# A helical minibinder against an HxlR-type helix-turn-helix protein

The starting design was an 80-residue helical minibinder that lay against its target, an HTH hxlR-type domain-containing protein, mainly through its third and fourth helices. All structures and binding outcomes described here were computed, and none was measured.

Target sequence: MSKNISLEICPIARSLSVLGDAWSMLILRDAHAGFTRFDQFRKSLGIAPTMLTKRLSALVDEGLLEKRQYSEHPPREEYVLTQAGKDFLPVLFVIGAWGRKHKPFENPEKMPIFLDAEQGTEIIPIVIDQVTGAEIGSRTIHQKAE

Starting binder sequence: SKFSQEYLQEVFDKFMEEYGEYLDELLEDEELAFNSLLEFLEENPEYLPSDDEEEDAEFIDELYEVQLDYLEEKRKERQQ

The two are predicted to dock like this:
């Protein structure tokens, strides 16, 4: 017998309110790569400008990006990651690893590889439980009783 | 394209009649340039093709392509 969790309180469902569209995670990926301006996101993603405006506004409203003026004359603004936006980087790596395995490009040698800057080694993410030290999925999981 | 290029150009020409005095700003900030088109169409909704948000978004996106082509042409003129 399974228990249903209300979507209102489910942290995954709550995350999808800002991340459940086709573009927001890709914008966050590009923000982590150092892109800050509307034109950079548009050119990088090939996203329609009406959709880009909507997604950038939503990311600001949800506290993942913030607008910052970087020039006064002329006034120019950029989109900068907040701490919540910065905290998303490991999630991008994990979903990327899942996608590399289950949704690979037809020419897998063309897929991007990210390296640790000091060691020069490929970054390969794992997700462990902080308490047990075990990789999540290797041990039995229960939902806490109400 | 589901929209006439002649009509898109006509609407863009009307936009530039009002916003042409801000050409320098439009050239330097693509987001401002796009938002100016949105503001123009909010003030002049009769140019929008329908009451359907998806179709209007497609129209706006195509109008923006006309704007981008225009602005790129102006940048080239200034680089002589």
């Amino acid at each position: 017998m399974s228990k249903n969790i209300s979507l209102e309180i489910c942290p995954i469902a709550r995350s999808l309110s800002v991340l459940g569209d086709a573009w927001s995670m890709l914008i966050l990926r590009d923000a982590h790569a150092g892109f800050t301006r509307f034109d950079q996101f548009r050119k990088s993603l090939g996203i329609a400008p009406t959709m880009l405006t909507k997604r950038l506004s939503a990311l600001v409203d949800e506290g993942l990006l913030e607008k910052r003026q970087y020039s006064e004359h002329p006034p120019r603004e950029e989109y900068v990651l907040t701490q919540a936006g910065k905290d998303f980087l490991p999630v991008l790596f994990v979903i990327g690893a899942w996608g590399r395995k289950h949704k690979p490009f037809e020419n897998p040698e063309k897929m991007p590889i990210f390296l640790d800057a000091e060691q020069g080694t490929e970054i390969i993410p794992i997700v462990i439980d902080q308490v047990t030290g075990a990789e999540i999925g290797s041990r039995t999981i229960h939902q806490k009783a109400e | 394209s589901k929209f006439s290029q002649e009509y898109l150009q006509e609407v863009f020409d009307k936009f530039m009649e009002e916003y042409g005095e801000y050409l320098d700003e439009l050239l330097e900030d693509e987001e401002l340039a796009f938002n100016s088109l949105l503001e123009f169409l909010e003030e002049n909704p009769e140019y929008l093709p329908s009451d359907d948000e998806e179709e209007d978004a497609e129209f706006i996106d195509e109008l923006y392509e006309v704007q981008l082509d225009y602005l790129e042409e102006k940048r080239k003129e200034r680089q002589q």

On binder helix 3, Glu30 rested against target Asp39 and formed a salt bridge with Arg42, while the binder's Glu31 and Phe34 both met target Phe38. From binder helix 4, Ala57, Ile60, Asp61 and Tyr64 gathered around the target's Pro49 and Thr50. Binder helix 2 contributed Glu28, which reached Arg76 on a target strand.

Each step mutated the current lead, meaning the best design up to that point, and was compared with it. Mutations were carried forward only when they improved the prediction.

## Around target Pro49 and out to Arg76

Step 1 made D61N. The binder's Asp61 had sat against target Pro49 and Thr50, hydrogen bonding to both the backbone and the side chain of that threonine. Under D61N, predicted binding to the target was worse. The variant could not be placed reliably. Asparagine has nearly the shape of aspartate, but it lacks the charge and trades an acceptor oxygen for a donor group, which probably suited Thr50 less well.

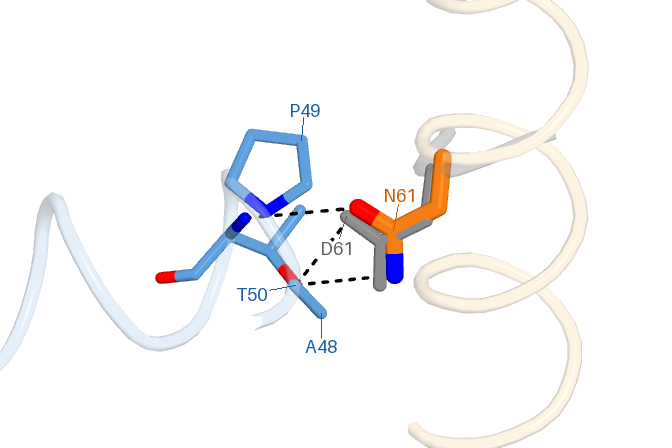
Binder mutation D61N, with the old side chain in gray, the new one in orange, and target Ala48, Pro49 and Thr50 in blue. These views use one predicted model apiece and draw its polar contacts as dashes; the text goes by what most predictions agree on, which may be fewer bonds.

Step 2, F34N, replaced a binder ring that had touched target Phe38, Pro49 and Thr50. Once it carried F34N, the binder was predicted to hold the target far more loosely. No dependable binding geometry emerged. A small polar amide was presumably a poor cover for this largely nonpolar patch.

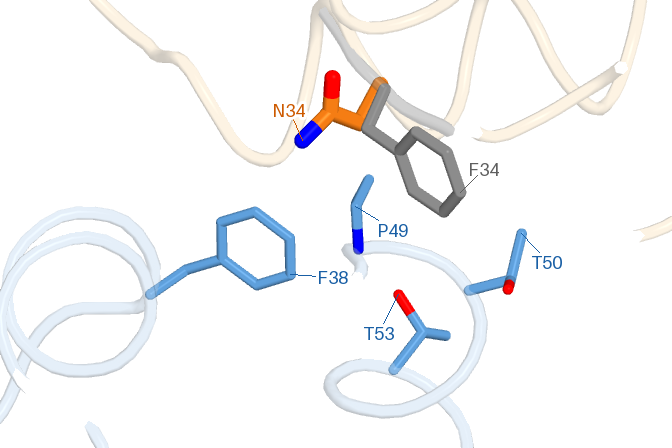
F34N laid onto the earlier design's pose, with target Phe38, Pro49, Thr50 and Thr53.

Step 3, E28D, shortened the binder acid that had formed a salt bridge with target Arg76. The modelled interface after E28D was plausibly as stable as before, and the lead kept its glutamate. Asp28 preserved the salt bridge and also lay against the arginine, suggesting that either length of acid could reach this flexible partner.

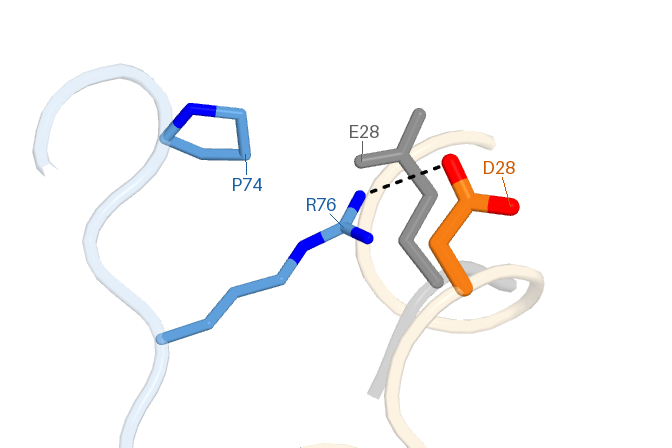
E28D beside target Pro74 and Arg76.

Step 4 introduced Y64R where the binder's tyrosine had leaned on target Pro49. With Y64R, computed binding came out far weaker than for the current lead. The arginine's contacts could not be assigned with confidence. Aromatic rings often settle well against proline, and a flexible, charged chain probably could not supply the same surface.

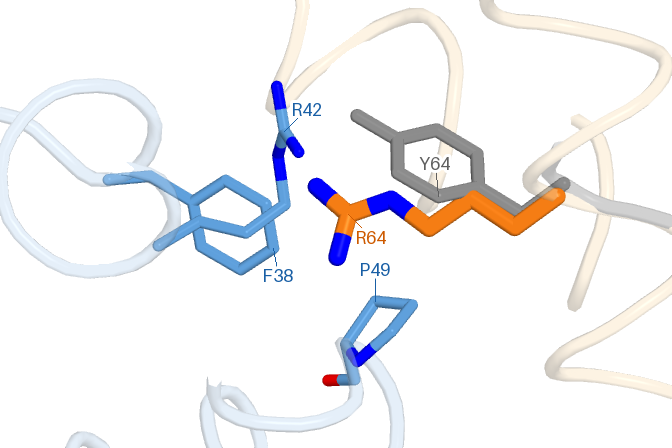
Y64R superimposed on the earlier design's pose, near target Phe38, Arg42 and Pro49.

## Along binder helices 2, 3 and 4

Step 5 combined E31N/Y64G. Binder Glu31 had touched target Phe38 and Tyr79 and hydrogen bonded to the latter, while binder Tyr64 had covered target Pro49. For binding to the target, E31N/Y64G was predicted to be strongly detrimental. The complex had no trustworthy arrangement. Lost reach and charge at position 31, the missing ring at 64 and glycine's tendency to loosen helices could all have contributed.

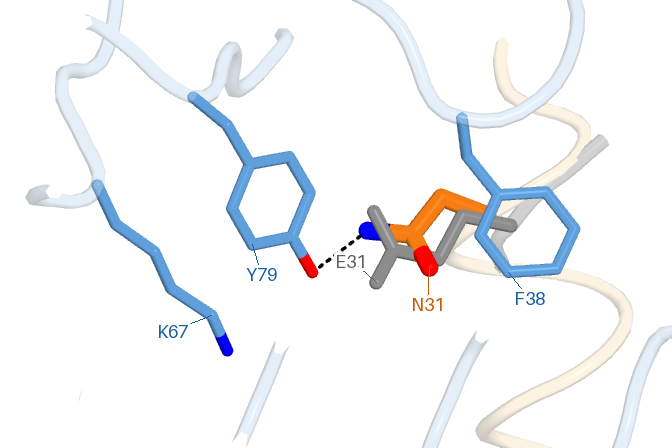
E31N with target Phe38, Lys67 and Tyr79.

Step 6 made L26F/D56N, in binder helices 2 and 4 respectively. Neither original residue had kept a consistent contact with the target. Under L26F/D56N, predicted binding was better, and the double mutant became the current lead. Neither new residue engaged the target steadily either, so the contacts did not explain the gain, and neither mutation could be credited alone.

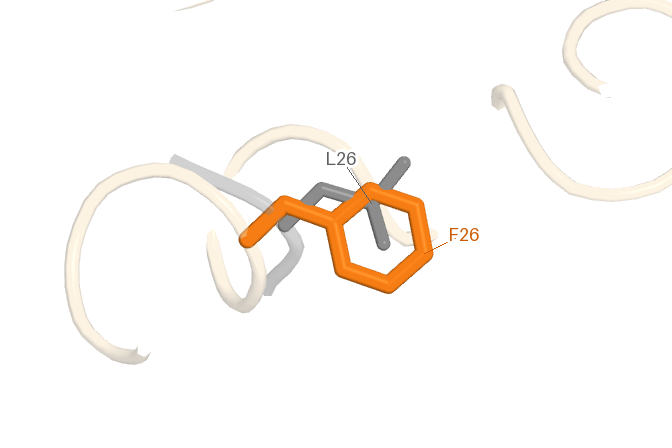
L26F on the binder, with no target residue near enough to be drawn.

Step 7 tried E31K/Y64F, changing the binder glutamate that met target Phe38 and Tyr79 and the binder tyrosine on target Pro49. With this pair in place, the binder was expected to bind more loosely than the current lead. Lys31 still touched target Phe38 but lost both the packing and the hydrogen bond with Tyr79, while binder Phe64 stayed on the proline. Elsewhere, the backbone of binder Glu28 gained a hydrogen bond to target Arg76, and binder Glu30 met target Phe38. Losing Tyr79 was a plausible cause, although this step did not separate the mutations.

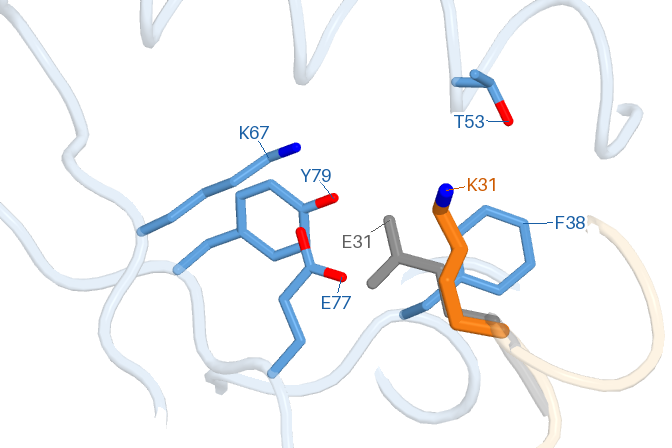
E31K among target Phe38, Thr53, Lys67, Glu77 and Tyr79.

Step 8, E31D/D61A, altered two hydrogen-bonding acids of the binder, the partners of target Tyr79 and Thr50 respectively. The modelled interface after E31D/D61A was plausibly much less stable. The binder's position was left uncertain. Aspartate may have been too short to reach the tyrosine, and alanine's side chain cannot hydrogen bond, but the share of each was unknown.

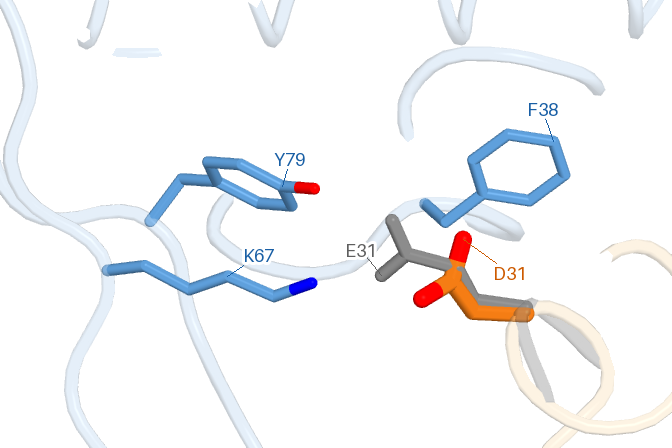
E31D laid onto the earlier design's pose, beside target Phe38, Lys67 and Tyr79.

## Facing target Pro49, Thr50 and Tyr79

Step 9, D61Y, put a large aromatic residue where binder Asp61 had fitted against target Pro49 and Thr50. With D61Y, predicted binding came out far weaker than for the current lead. No reliable contacts could be read from the model. Tyrosine's hydroxyl lies much farther from the main chain than aspartate's oxygens, so it probably could not reproduce their close hydrogen bonds.

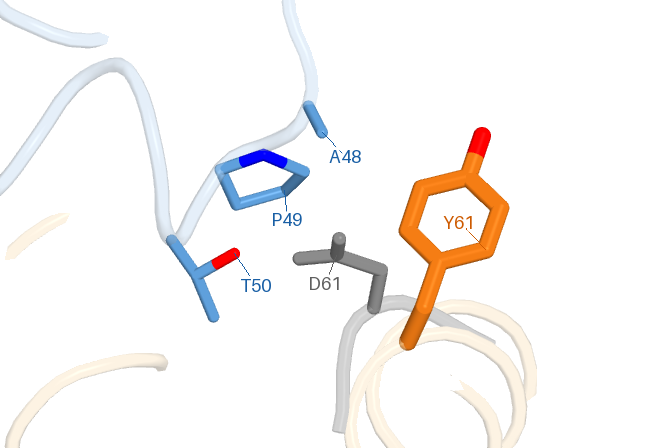
D61Y next to target Ala48, Pro49 and Thr50.

Step 10 placed two acids on binder helix 4 with Y64E/L68E. Tyr64 had rested on target Pro49, whereas Leu68 had only grazed target Arg42. For modelled binding, Y64E/L68E was severely detrimental. The variant found no well-defined seat on the target. Any attraction to the arginine apparently failed to make up for replacing two largely hydrophobic side chains with charges that are costly to remove from water.

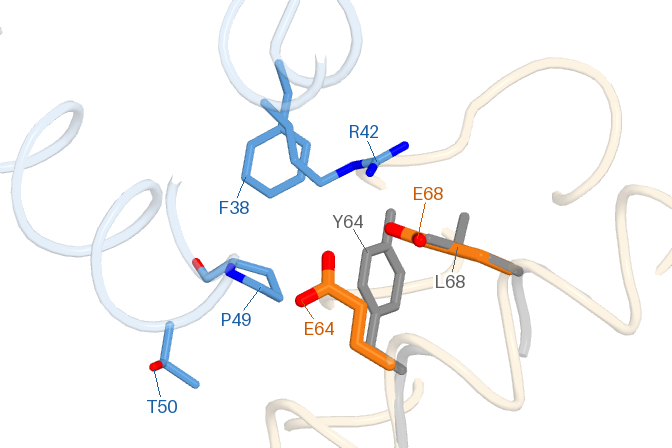
Y64E/L68E overlaid on the earlier design's pose, with target Phe38, Arg42, Pro49 and Thr50.

Step 11 made D61T, again replacing the binder carboxylate that bonded to target Thr50. Under D61T, computed binding was far worse. The docking was too uncertain to interpret. Threonine is small and polar, but a lone hydroxyl probably could not stand in for two charged oxygens, and its branched side chain is also less favorable in a helix.

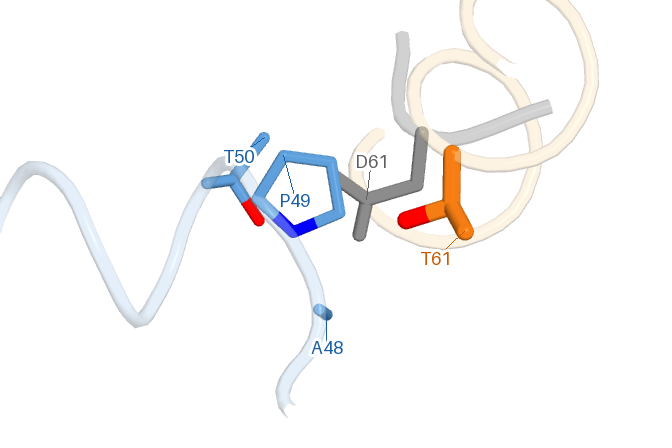
D61T with target Ala48, Pro49 and Thr50.

Step 12, E31T, changed only the binder glutamate that lay against target Phe38 and hydrogen bonded to Tyr79. Once E31T was introduced, the binder was predicted to bind much more loosely. It had no convincing placement. Glutamate likely suited this site because its methylene groups could meet the aromatic rings while its tip reached the tyrosine hydroxyl, a span that threonine lacks.

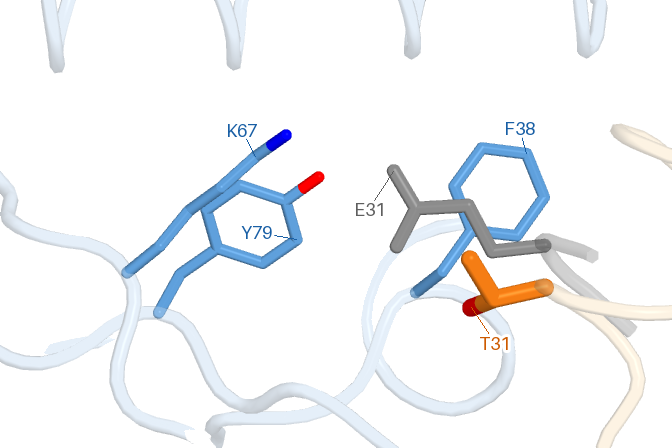
E31T near target Phe38, Lys67 and Tyr79.

## Binder helix 3 and the loop before it

Step 13 made D29M in the loop between binder helices 2 and 3, where the aspartate had merely brushed target Pro75. The modelled interface after D29M was plausibly more stable, and the mutation joined L26F/D56N in the current lead. Met29 lay against target Pro74, Pro75 and Arg76. Proline rings and the stem of an arginine offer nonpolar surface, which a long, flexible hydrophobic side chain probably covered better than a short acid.

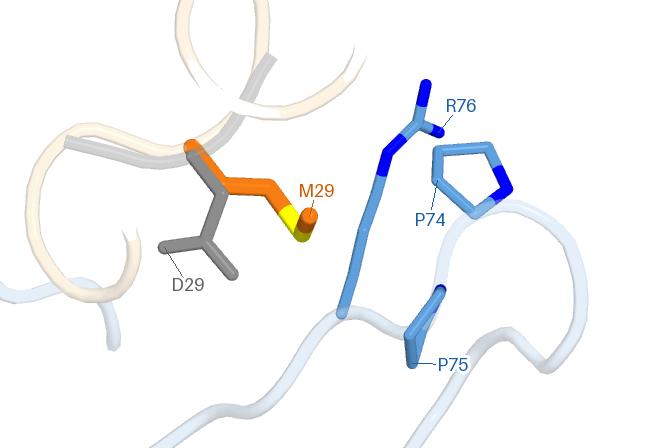
D29M alongside target Pro74, Pro75 and Arg76.

Step 14 tried F34M at the binder ring that spanned target Phe38, Pro49 and Thr50. With F34M, predicted binding came out about equal to that of the current lead, which therefore kept phenylalanine. Met34 touched the same target residues. Binder Glu30 gained contact with target Phe38, while binder Ala57 lost contact with target Thr50. The site seemed to need nonpolar bulk, which did not have to be aromatic.

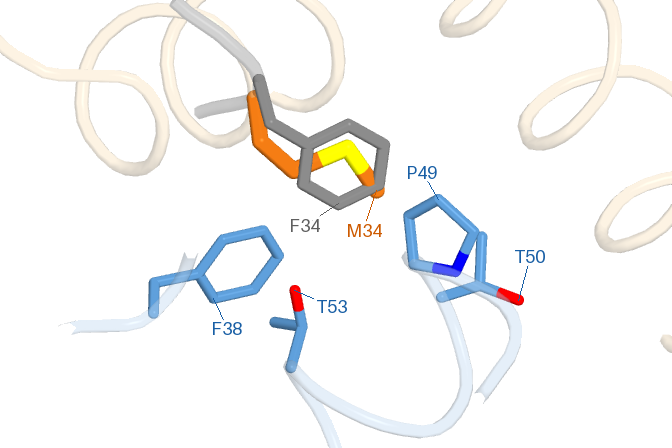
F34M with target Phe38, Pro49, Thr50 and Thr53.

Step 15, F34Y, added a hydroxyl to that same ring amid target Phe38, Pro49 and Thr50. For computed binding, F34Y was strongly detrimental. Yet Tyr34 kept those contacts and added a hydrogen bond to the backbone of target Thr50, so the contacts alone did not account for the loss. Burying the hydroxyl, or making room for it, may have cost more than the new bond returned.

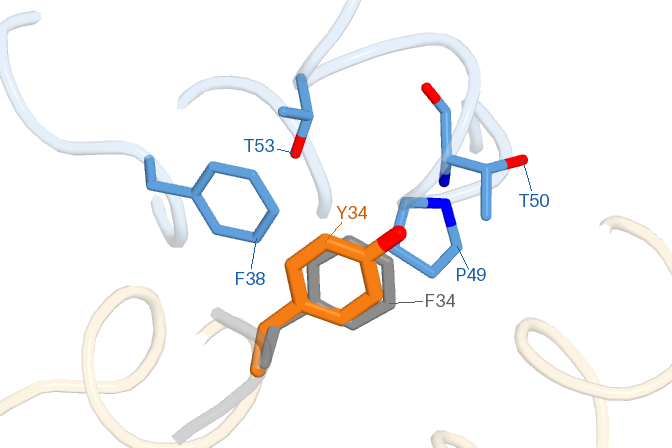
F34Y with target Phe38, Pro49, Thr50 and Thr53.

## Around target Phe38, Arg42 and Pro49

Step 16 made Y64F alone. In the current lead, binder Tyr64 touched target Arg42 as well as Pro49. Under Y64F, predicted binding was better, and this variant became the current lead. Phe64 kept both partners, and binder Glu30 gained contact with target Phe38. The ring appeared to be the useful part, perhaps easier to bury without its hydroxyl. This also pointed to E31K as the likely liability in step 7, although that design had lacked D29M.

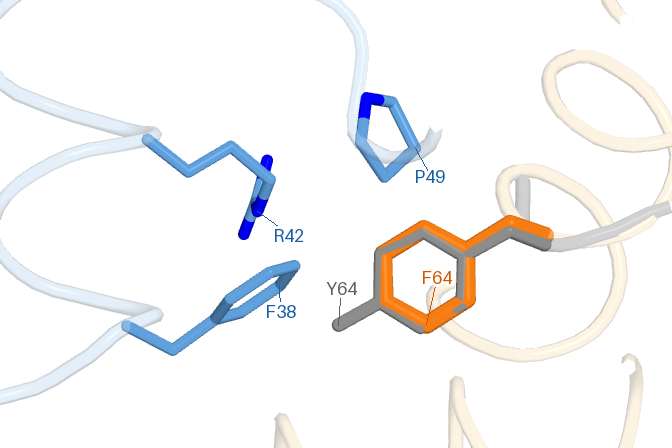
Y64F beside target Phe38, Arg42 and Pro49.

Step 17 combined E31Y/F64T. Binder Glu31 had engaged target Phe38 and Tyr79, and binder Phe64 had rested on target Arg42 and Pro49. Once both mutations were made, the binder was expected to hold the target far more loosely. Its bound arrangement remained unresolved. Loss of the carboxylate, loss of the ring over the proline, or both could have been responsible.

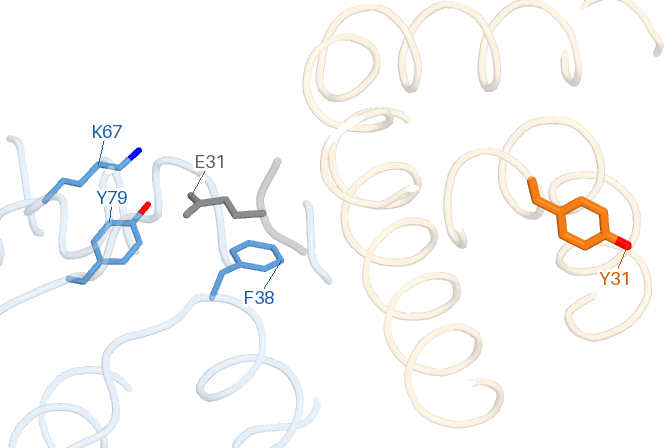
E31Y superimposed on the earlier design's pose, with target Phe38, Lys67 and Tyr79.

Step 18 repeated F34M, now with Phe64 in the binder and with Phe34 still against target Phe38, Pro49 and Thr50. The modelled interface after F34M was plausibly as stable as before, and the lead was unchanged. Methionine again kept those contacts, while binder Phe64 exchanged target Arg42 for Phe38. The neighbouring side chains seemed able to share this surface in more than one way.

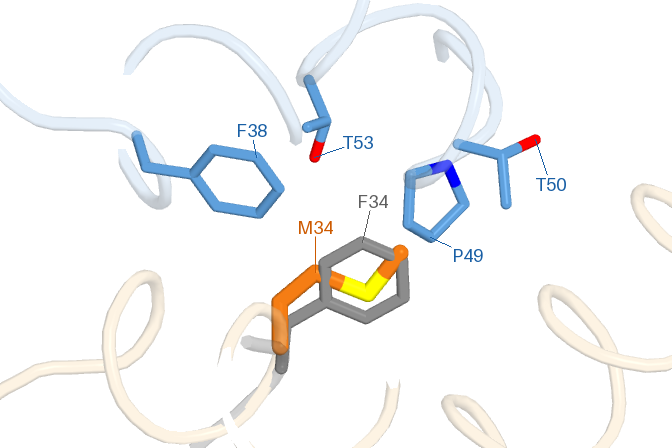
F34M amid target Phe38, Pro49, Thr50 and Thr53.

Step 19 made E28K/F64R, replacing the binder acid paired with target Arg76 and the binder ring on target Arg42 and Pro49. With E28K/F64R, predicted binding came out far weaker than for the current lead. No credible placement was obtained. Each mutation put a positive charge where a target arginine had been a partner, so repulsion may have added to the loss of the salt bridge and the ring.

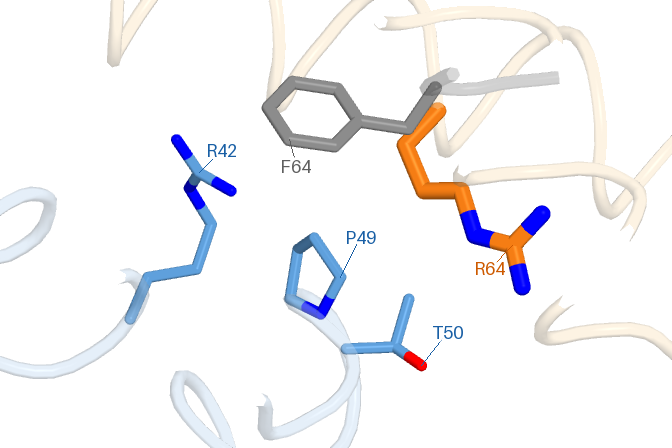
F64R laid onto the earlier design's pose, near target Arg42, Pro49 and Thr50.

## The interface as a whole

The best design overall was the lead from step 16, carrying L26F/D29M/D56N/Y64F. Its predicted binding was far better than that of the starting design, and its interface was modelled with confidence.

Final binder sequence: SKFSQEYLQEVFDKFMEEYGEYLDEFLEMEELAFNSLLEFLEENPEYLPSDDEEENAEFIDELFEVQLDYLEEKRKERQQ

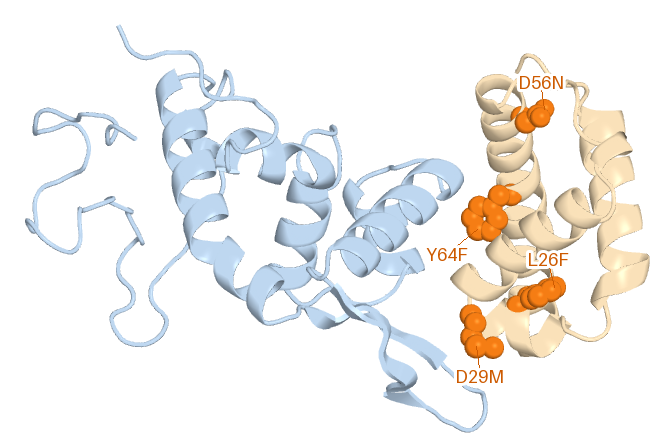
The whole final complex, with the target in pale blue, the binder in pale orange and the side chains that differ from the start as orange spheres.

The predictions favored a nonpolar centre over target Phe38, Pro49 and Thr50. Binder position 34 accepted phenylalanine or methionine, and position 64 did best with phenylalanine, ahead of tyrosine. Beside this centre they favored two precisely placed binder acids, Asp61 for target Thr50 and Glu31 for target Tyr79. Every variant that replaced either fared worse, although several also carried a second mutation.

At the edge, the favored designs faced target arginines with acids: glutamate or aspartate at binder position 28 for Arg76, and binder Glu30, which was never varied, for Arg42. Methionine was preferred to aspartate at binder position 29, where in the final model it touched only target Arg76. L26F/D56N helped as a pair, for reasons the contacts did not reveal.

By these predictions, a binder for this target should avoid polar groups at position 34, even one that adds a hydrogen bond, and arginine at position 64. Paired mutations also cautioned, less directly, against small or acidic residues at 64 and against reversing the charge at 28 or 31.